# Reading the interface between a minibinder and a halobacterial sulfatase domain

The target is a sulfatase N-terminal domain-containing protein from Halobacteria, possibly a single domain of it: MLILDDMRVDIMHEVANEYDFVTGIDTFRSLGSKSPDWMERNFDNDHPKETARTAYVTGNPFSRMFDGSEFRVFDEVWRYAWDEDRNTIPARALTDRAVRTWRQRGKGMDRMVVHYMQPHDPFVPDPELGTYGSVDSFGREGFGNLWSLTGYTVPRERVWQAYRDNLRYVLDDVTLLLENIDAERVVITADHGHAAGELGLWGHPSDLLLPCVREVPWVETDAVDTETHEPSLEQPDDIAATDADEAVVRERLRDLGYAE

The starting binder is an 88-residue minibinder: EITKEEVKQVAQIHKDYLDQGKYLLMQMAQSVIQIMKAASQFYEVDEKDLEEIKKFLKKGEELSEDEKKALIEFMKRFLSKALEKLSQ

The two are predicted to dock like this:
């Protein structure tokens, strides 16, 4: 399963014809309106047999709220591959870890979940929009992100273009992943969507009922390993060094729109 | 299509933003217009209310402090009424 953070149904339809593996798009209702809600509903649903056979490869720092010992592989890639200049994790870091993990799987592992941070802001192809720091003219309360200032300091169409380009950025890496693993069934979906001005709402507040947040795209495909990519990113031996500063982790979560 | 419960939830969120002072005035007014149009699918919204808020938007930054205050109170009254009507 490939989770593309913050991906709406309509933005996936806008780029679908650019990607051969997108042959149809179903609409599903998400378990939550933001990543913590989605994670709680999926990992606390008491499926220990499936979890024990699952690799979780994640770029989302909110994974620190969960005990990963139940997974066959629990790889918090954000701890060692975070891009400090872009204030997010690059898609290639997740792709490299996913390819290596899947190729090296034993008989005890038959499922993998890869959690990419894109298309969620910051928008990797459009760094000039910045992150929360470029919107200093408005308080960091309320929505606390670029989307909440859309139409005031940045035109909605410009932000939507950046959101779309960020989806293309991650789908290019998904293409690479699908060319470098053997899987009979791959699901590409999101944890939740994003309000982009519907009824004056921006972001993904908890418990929001609106379809633009609660409906996610669902794409099914397969993958054949063509052995065309050699992953270079390895998990460091000393992961404790990435945990040394709780304030840094809390700042990353806040910048991603988690209410801390 | 948008549901009654979805409109009610959105109205409550905007009411809370108004009560907390967490808004940009003209953007809030545009949001309230969207809520008025959505709410009109579920109960009879007074057409004079839509005309009134559009007059405020037309003046924009030329609003006096008294007019800004009147706009804020108008939006609070509308959202409170909408929450009541959408709960029936």
């Amino acid at each position: 399963m490939l989770i593309l953070d913050d991906m709406r149904v309509d933005i996936m339809h806008e780029v679908a014809n650019e990607y051969d593996f997108v042959t149809g798009i179903d609409t599903f209702r998400s378990l939550g309106s933001k990543s913590p809600d989605w994670m709680e509903r999926n990992f606390d649903n008491d499926h220990p047999k499936e979890t024990a056979r699952t690799a979780y490869v994640t770029g989302n720092p909110f994974s620190r709220m969960f005990d990963g010992s139940e997974f066959r592989v629990f790889d918090e890639v954000w701890r060692y591959a975070w891009d400090e200049d872009r204030n997010t994790i690059p898609a290639r870091a997740l792709t490299d870890r996913a390819v290596r993990t899947w190729r090296q799987r034993g008989k005890g592992m038959d499922r993998m979940v890869v959690h990419y941070m894109q298309p969620h802001d910051p928008f990797v192809p459009d760094p000039e929009l910045g992150t929360y720091g470029s919107v200093d003219s408005f308080g960091r309360e309320g929505f606390g992100n670029l989307w909440s200032l859309t139409g005031y300091t940045v035109p909605r169409e410009r932000v939507w273009q950046a959101y779309r380009d960020n989806l293309r950025y991650v789908l290019d890496d998904v293409t690479l992943l699908l060319e470098n693993i053997d899987a009979e069934r791959v699901v590409i979906t999101a944890d939740h969507g994003h309000a982009a001005g519907e009824l004056g709402l921006w972001g993904h507040p908890s418990d929001l009922l609106l379809p633009c947040v609660r409906e996610v795209p669902w794409v099914e495909t397969d993958a054949v390993d063509t052995e065309t990519h050699e992953p270079s990113l390895e998990q460091p031996d000393d992961i404790a060094a990435t945990d040394a500063d709780e304030a840094v982790v809390r700042e990353r979560l806040r910048d991603l729109g988690y209410a801390e | 299509e948008i549901t009654k419960e979805e409109v009610k939830q959105v109205a409550q969120i905007h009411k809370d933003y108004l009560d907390q002072g967490k808004y940009l005035l003209m953007q809030m007014a545009q949001s309230v217009i969207q809520i008025m149009k959505a709410a009109s699918q579920f109960y009879e919204v007074d057409e004079k209310d839509l005309e009134e808020i559009k007059k405020f938007l037309k003046k924009g930054e030329e609003l006096s402090e008294d007019e800004k205050k009147a706009l804020i109170e108008f939006m609070k009254r509308f959202l409170s009424k909408a929450l009541e009507k959408l709960s029936q």

The site is rich in leucines and exposed backbone. Binder helix 1 lies across target L199, G200, L201 and the loop from D207 to L210. In the binder's following loop, L24 reaches target F138 and Y152, and helix 2 brings Q34 back to target L199.

All structures and effects described here are computational predictions, and none has been checked by experiment. Each candidate is made from the best design so far, called the parent, and compared with it.

## Helix 3 and the connecting loop

Problem: What does K54R do to the complex?

Solution: Predicted stability is about the same, so K54 stays. Neither side chain makes lasting contact with the target from this helix 3 position, and the positive charge is conserved.

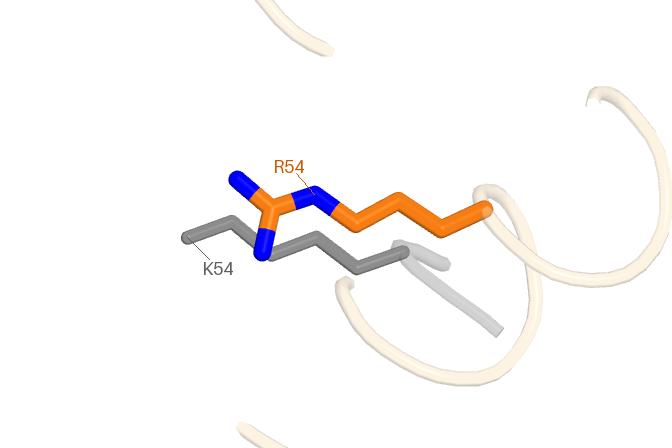
K54R, with the old side chain in gray and the new in orange; target residues, blue in other close-ups, are too distant to be drawn. In every panel, a dashed line is a polar contact in that particular model; a bond that most other predictions lack is treated as absent in the text.

Problem: How does the loop edit K22L fare?

Solution: It is predicted to stabilize the complex, and this candidate becomes the parent. The lysine has no regular partner, whereas leucine rests against target F143. An aliphatic side chain suits an aromatic ring, although removing the lysine could matter as much as adding the leucine.

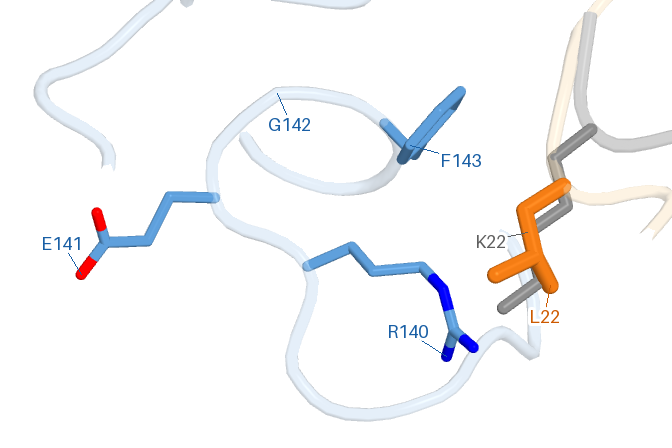
K22L beside target R140, E141, G142 and F143.

## Helix 1 and the residues that follow it

Problem: What follows from V10P in helix 1?

Solution: Strong destabilization is predicted, and the edit is dropped. V10 sits among target L199, L201 and L210, while the proline variant cannot be placed reliably. Proline lacks the amide hydrogen that a helix needs, so it probably distorts this central part of the interface.

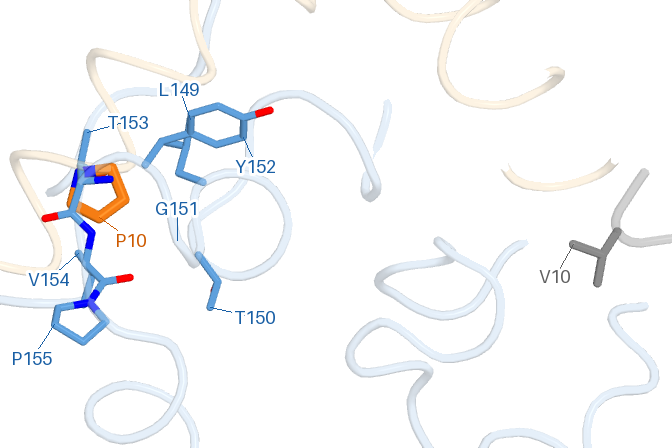
V10P, laid onto the parent's pose, with target residues L149 through P155.

Problem: What is the effect of E6L + Q20N + L22F + Q27E?

Solution: The set is predicted to destabilize the complex and is not kept. In the parent, E6 lies against target L209 and L210, L22 meets target F143, and Q27 hydrogen-bonds to the backbone of target S148. Q20 has no lasting partner. Glutamate cannot donate a hydrogen bond as glutamine can, which may contribute, but the candidate's placement is uncertain and no edit is isolated.

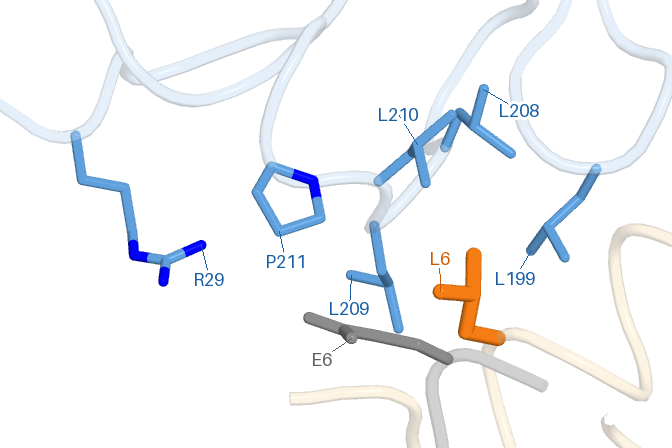
E6L near target R29, L199 and L208 through P211.

Problem: How does the complex respond to L24P?

Solution: Its predicted stability hardly moves, and the parent stands. Leucine touches target Y152, and proline touches target F143 instead. Loops often accommodate proline more easily than helices do, and one aromatic partner may compensate for the other.

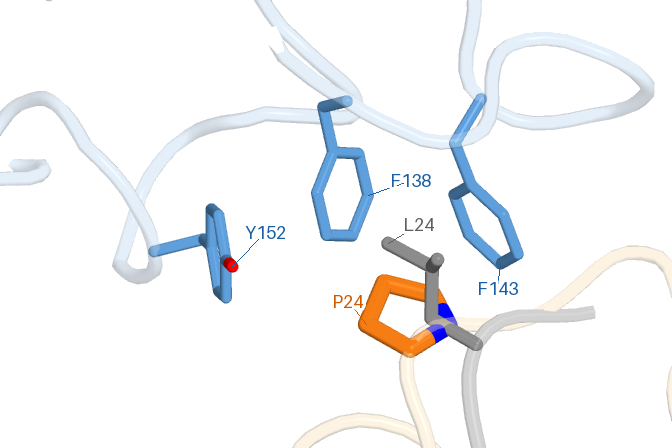
L24P with target F138, F143 and Y152.

Problem: What happens with I13Y + H14Q + Y17E + S31D?

Solution: These edits are predicted to destabilize the complex greatly and are discarded. The parent's I13 and H14 cover target L201, H14 hydrogen-bonds to the backbone of target G200, Y17 meets target F143, and S31 grazes target L199 and G200. No dependable arrangement emerges for the candidate. New acidic groups beside nonpolar surfaces could be costly, as could reshaping the contact with target L201.

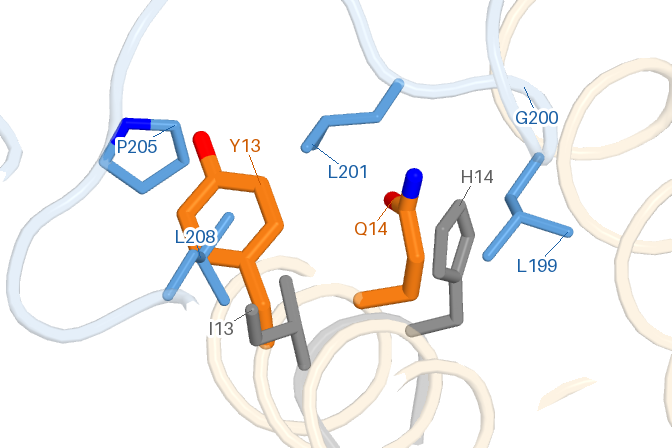
H14Q and I13Y near target L199, G200, L201, P205 and L208.

Problem: Where does E6Y + L22F + L24T + S31P lead?

Solution: The prediction is a much less stable complex, so the parent remains. The original residues meet target L209 and L210 (E6), F143 (L22), Y152 (L24) and, faintly, L199 and G200 (S31). Their replacements' contacts are unresolved. Proline within helix 2 is a plausible cause, though the other edits may share the blame.

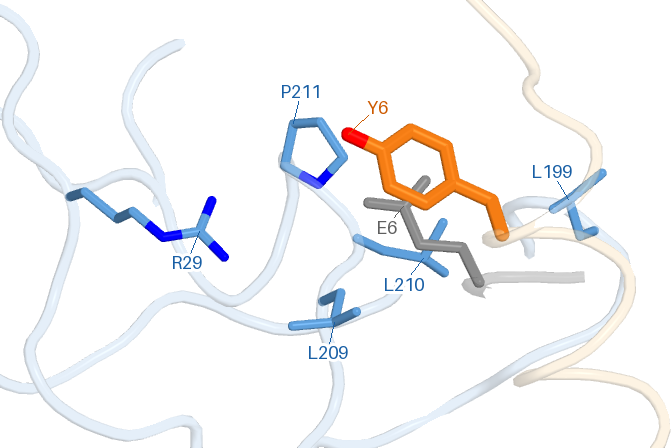
E6Y beside target R29, L199, L209, L210 and P211.

## Around the junction of the loop and helix 2

Problem: What does Q27F do on its own?

Solution: It is predicted to destabilize the complex, and Q27 is retained. Phenylalanine's side chain cannot reproduce the hydrogen bond to the backbone of target S148, and the binder's position becomes uncertain. This spot early in helix 2 seems to favor a slender polar group over a ring.

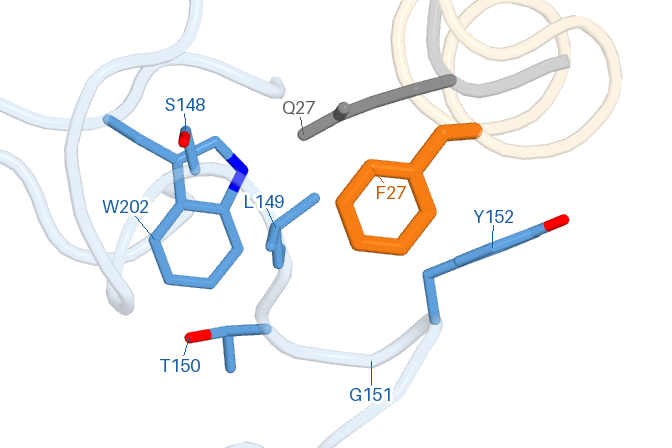
Q27F with target S148 through Y152 and W202.

Problem: And what of Y23F?

Solution: The edit is predicted to be roughly neutral and is not adopted. Either ring only brushes target F143, so the hydroxyl appears to add little. Binder L22 also loses its contact with target F143 at no evident cost.

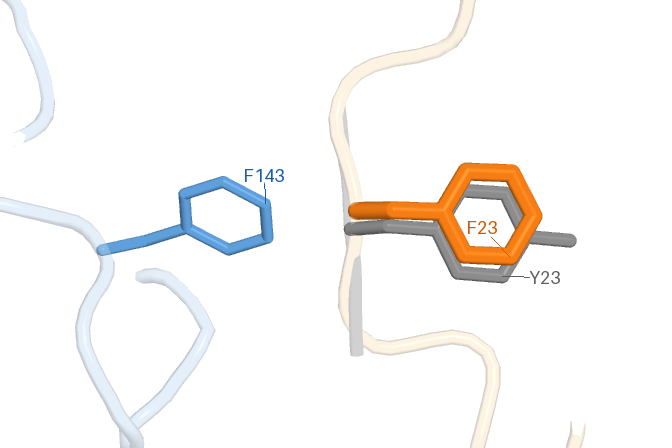
Y23F beside target F143.

Problem: What difference does L22E make?

Solution: Almost none is predicted, and L22 stays. Glutamate leaves target F143 and lies against target E141 and G142, while binder V10 loses touch with target L201. Position 22 therefore need not be hydrophobic. Since leucine and glutamate do about equally well, the earlier gain may owe more to removing lysine, perhaps because target R140 is nearby.

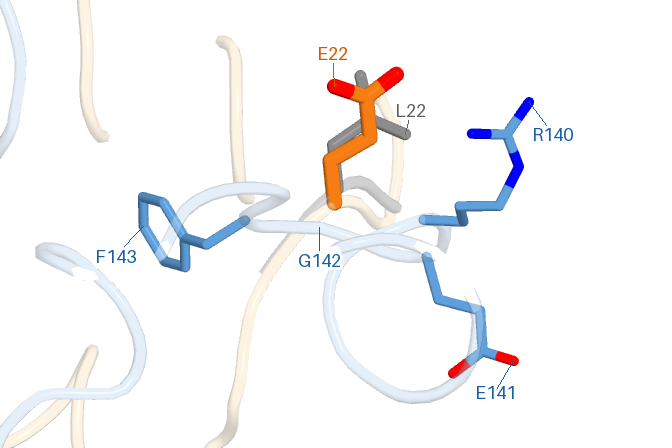
L22E with target R140 through F143.

Problem: How does H14D + Q20L + L24T + Q27Y compare with the parent?

Solution: A large loss of stability is predicted, and none of the edits is kept. They remove the side chains that hydrogen-bond to the target backbone at G200 (H14) and S148 (Q27), along with the leucine beside target Y152. Q20 has no regular contact to lose. The missing bonds are a reasonable explanation, but the candidate has no trustworthy placement to confirm it.

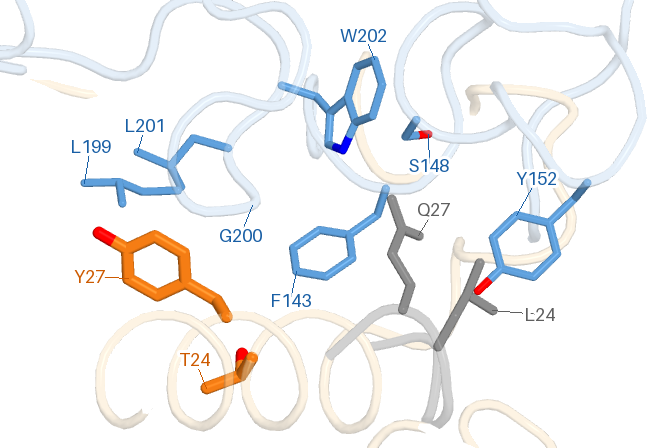
Q27Y and L24T, laid onto the parent's pose, with target residues including F143, S148, Y152 and W202.

Problem: What does S31L bring to helix 2?

Solution: It is predicted to destabilize the complex severely, so serine stays. S31 only skims target L199 and G200, and with leucine the binder finds no well-defined position. A light contact need not mean spare room: the helix probably passes too near the target backbone for a bulky nonpolar side chain.

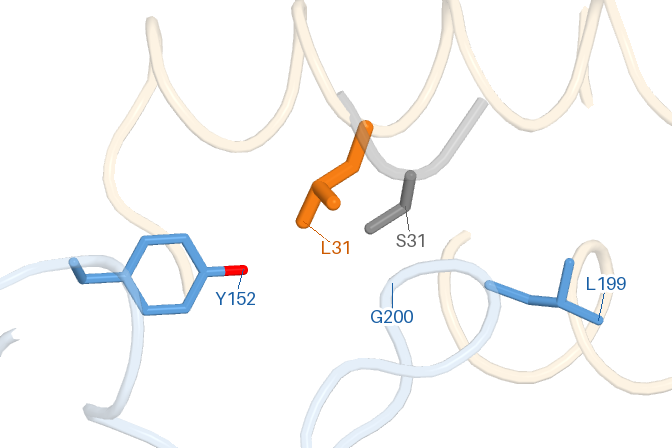
S31L near target Y152, L199 and G200.

## The helix faces and the target's leucines

Problem: What results from E5A + I13H + Y23W + M26K?

Solution: Destabilization is predicted, and the parent carries on. I13 rests on target L201, E5 and Y23 make glancing contact with target L209 and F143 respectively, and M26 has no consistent partner. Putting a more polar histidine against leucine is the natural suspect, but the edits come together and their contacts cannot be read.

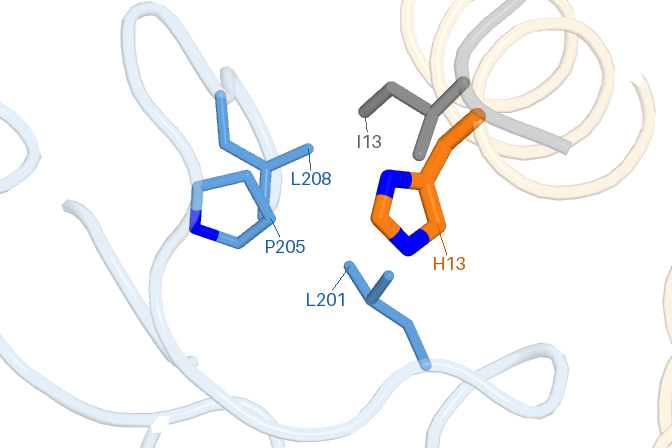
I13H with target L201, P205 and L208.

Problem: How does E6M change things?

Solution: It is predicted to stabilize the complex greatly, giving a new parent. Methionine keeps the contacts with target L209 and L210 and extends to P211. Elsewhere, binder S31 gains a hydrogen bond to the backbone of target G200, and binder Y17 leaves target F143. A flexible, uncharged chain probably suits this nonpolar patch better than a carboxylate. Leucine and tyrosine appear here only in unfavorable combinations, so their own effects remain unknown.

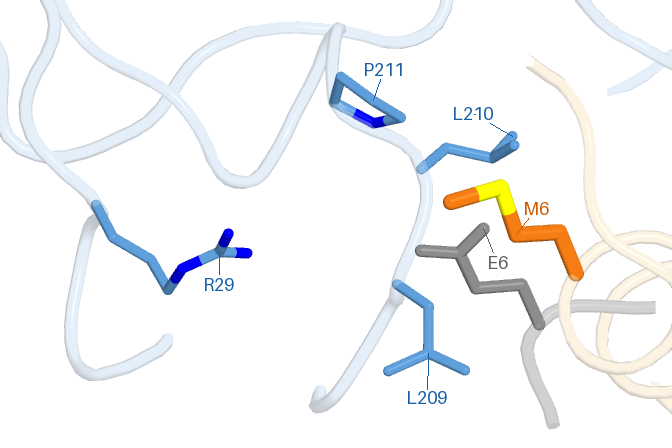
E6M beside target R29, L209, L210 and P211.

Problem: What is the outcome of L18V + Y23L + S31N + I35F?

Solution: Together they are predicted to stabilize the complex, and all pass into the parent. L23 settles against target F143 and F35 against target L199, where their predecessors hardly reach. N31 stays against target G200 but trades serine's backbone hydrogen bond for one to target W202. Position 18 remains out of contact.

The surroundings shift too. Binder V7 and A38 join in around target L199, while Q34 gives up that contact and its bond to the backbone of target G200. Binder Q27 now lies against target L149 and bonds to the backbone of T150 instead of S148. No single edit can take the credit, but asparagine is close to leucine in size, which suggests that polarity matters at position 31.

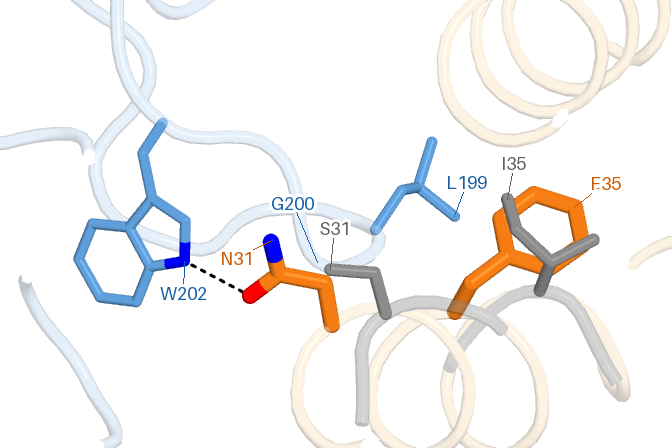
S31N and I35F with target L199, G200 and W202.

Problem: What does G21A + L22A + Q27L + A38I do?

Solution: The combination is predicted to destabilize the complex sharply and is set aside. In the parent, G21 has no lasting partner, L22 meets target F143, and A38 fits against target L199. Leucine cannot preserve Q27's bond to target T150, and isoleucine may crowd position 38. Either could contribute, although the candidate's geometry is too uncertain to tell.

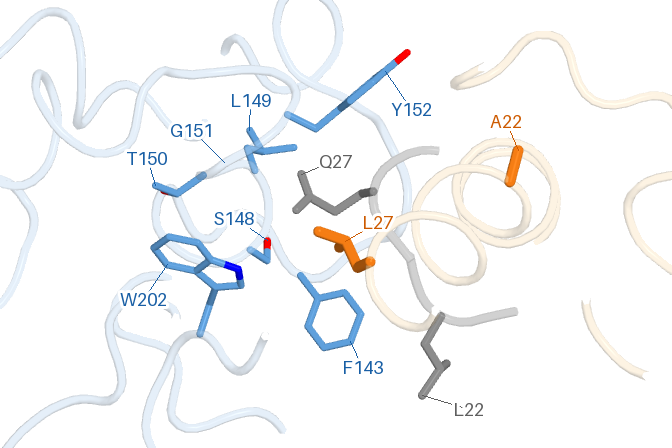
Q27L and L22A, laid onto the parent's pose, with target F143, S148 through Y152 and W202.

Problem: How does H14R + M26Y + Q27L + N31Q fare?

Solution: It is predicted to destabilize the complex strongly, leaving the parent in place. H14, Q27 and N31 hydrogen-bond to the target at the L199 backbone, the T150 backbone and W202 respectively, and M26 touches target Y152. The candidate has no reliable docking arrangement. Arginine and glutamine can still form hydrogen bonds, but their extra length may misplace them, and leucine's side chain offers none.

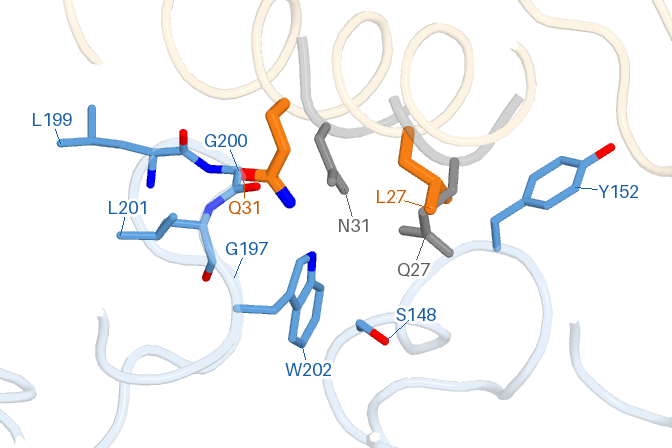
Q27L and N31Q, laid onto the parent's pose, with target residues including S148, Y152, G200 and W202.

## The whole interface

The best design carries E6M + L18V + K22L + Y23L + S31N + I35F. Its interface is modelled with confidence, and its complex is predicted to be far more stable than the starting one.

Its sequence is: EITKEMVKQVAQIHKDYVDQGLLLLMQMAQNVIQFMKAASQFYEVDEKDLEEIKKFLKKGEELSEDEKKALIEFMKRFLSKALEKLSQ

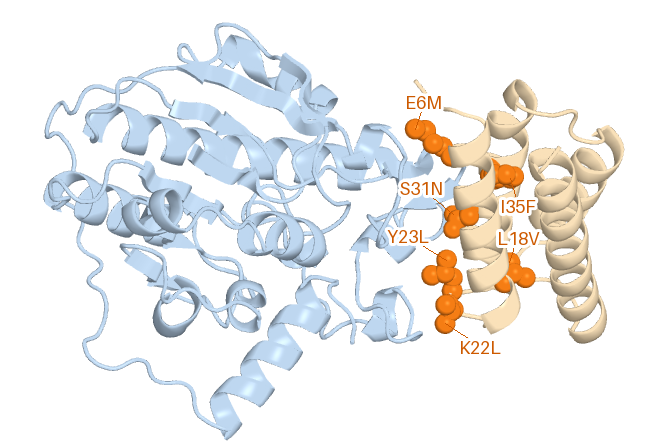
The final complex, with the target in pale blue, the binder in pale orange and side chains that differ from the start as orange spheres.

The predictions favor a binder that covers the target's leucines with nonpolar side chains. The clearest case is methionine at position 6, against target L209, L210 and P211. Binder V10 and I13 cover target L201, while V7, V10, F35 and A38 surround target L199. At the aromatic edge, binder L22 and L23 meet target F143, and M26 and Q30 meet target Y152. Loop positions 22 to 24 tolerate some variety, though lysine is less favored at 22.

The predictions also favor well-placed polar groups: Q9 for the target backbone at D207 and L209, H14 for the backbone at target L199, Q27 for the backbone at target T150, and a compact, neutral residue such as serine or asparagine at 31. They argue against proline at 10, phenylalanine at 27 and leucine at 31. Every candidate that replaces Q27 loses predicted stability. The same holds for I13 and H14, although that evidence comes only from combined edits.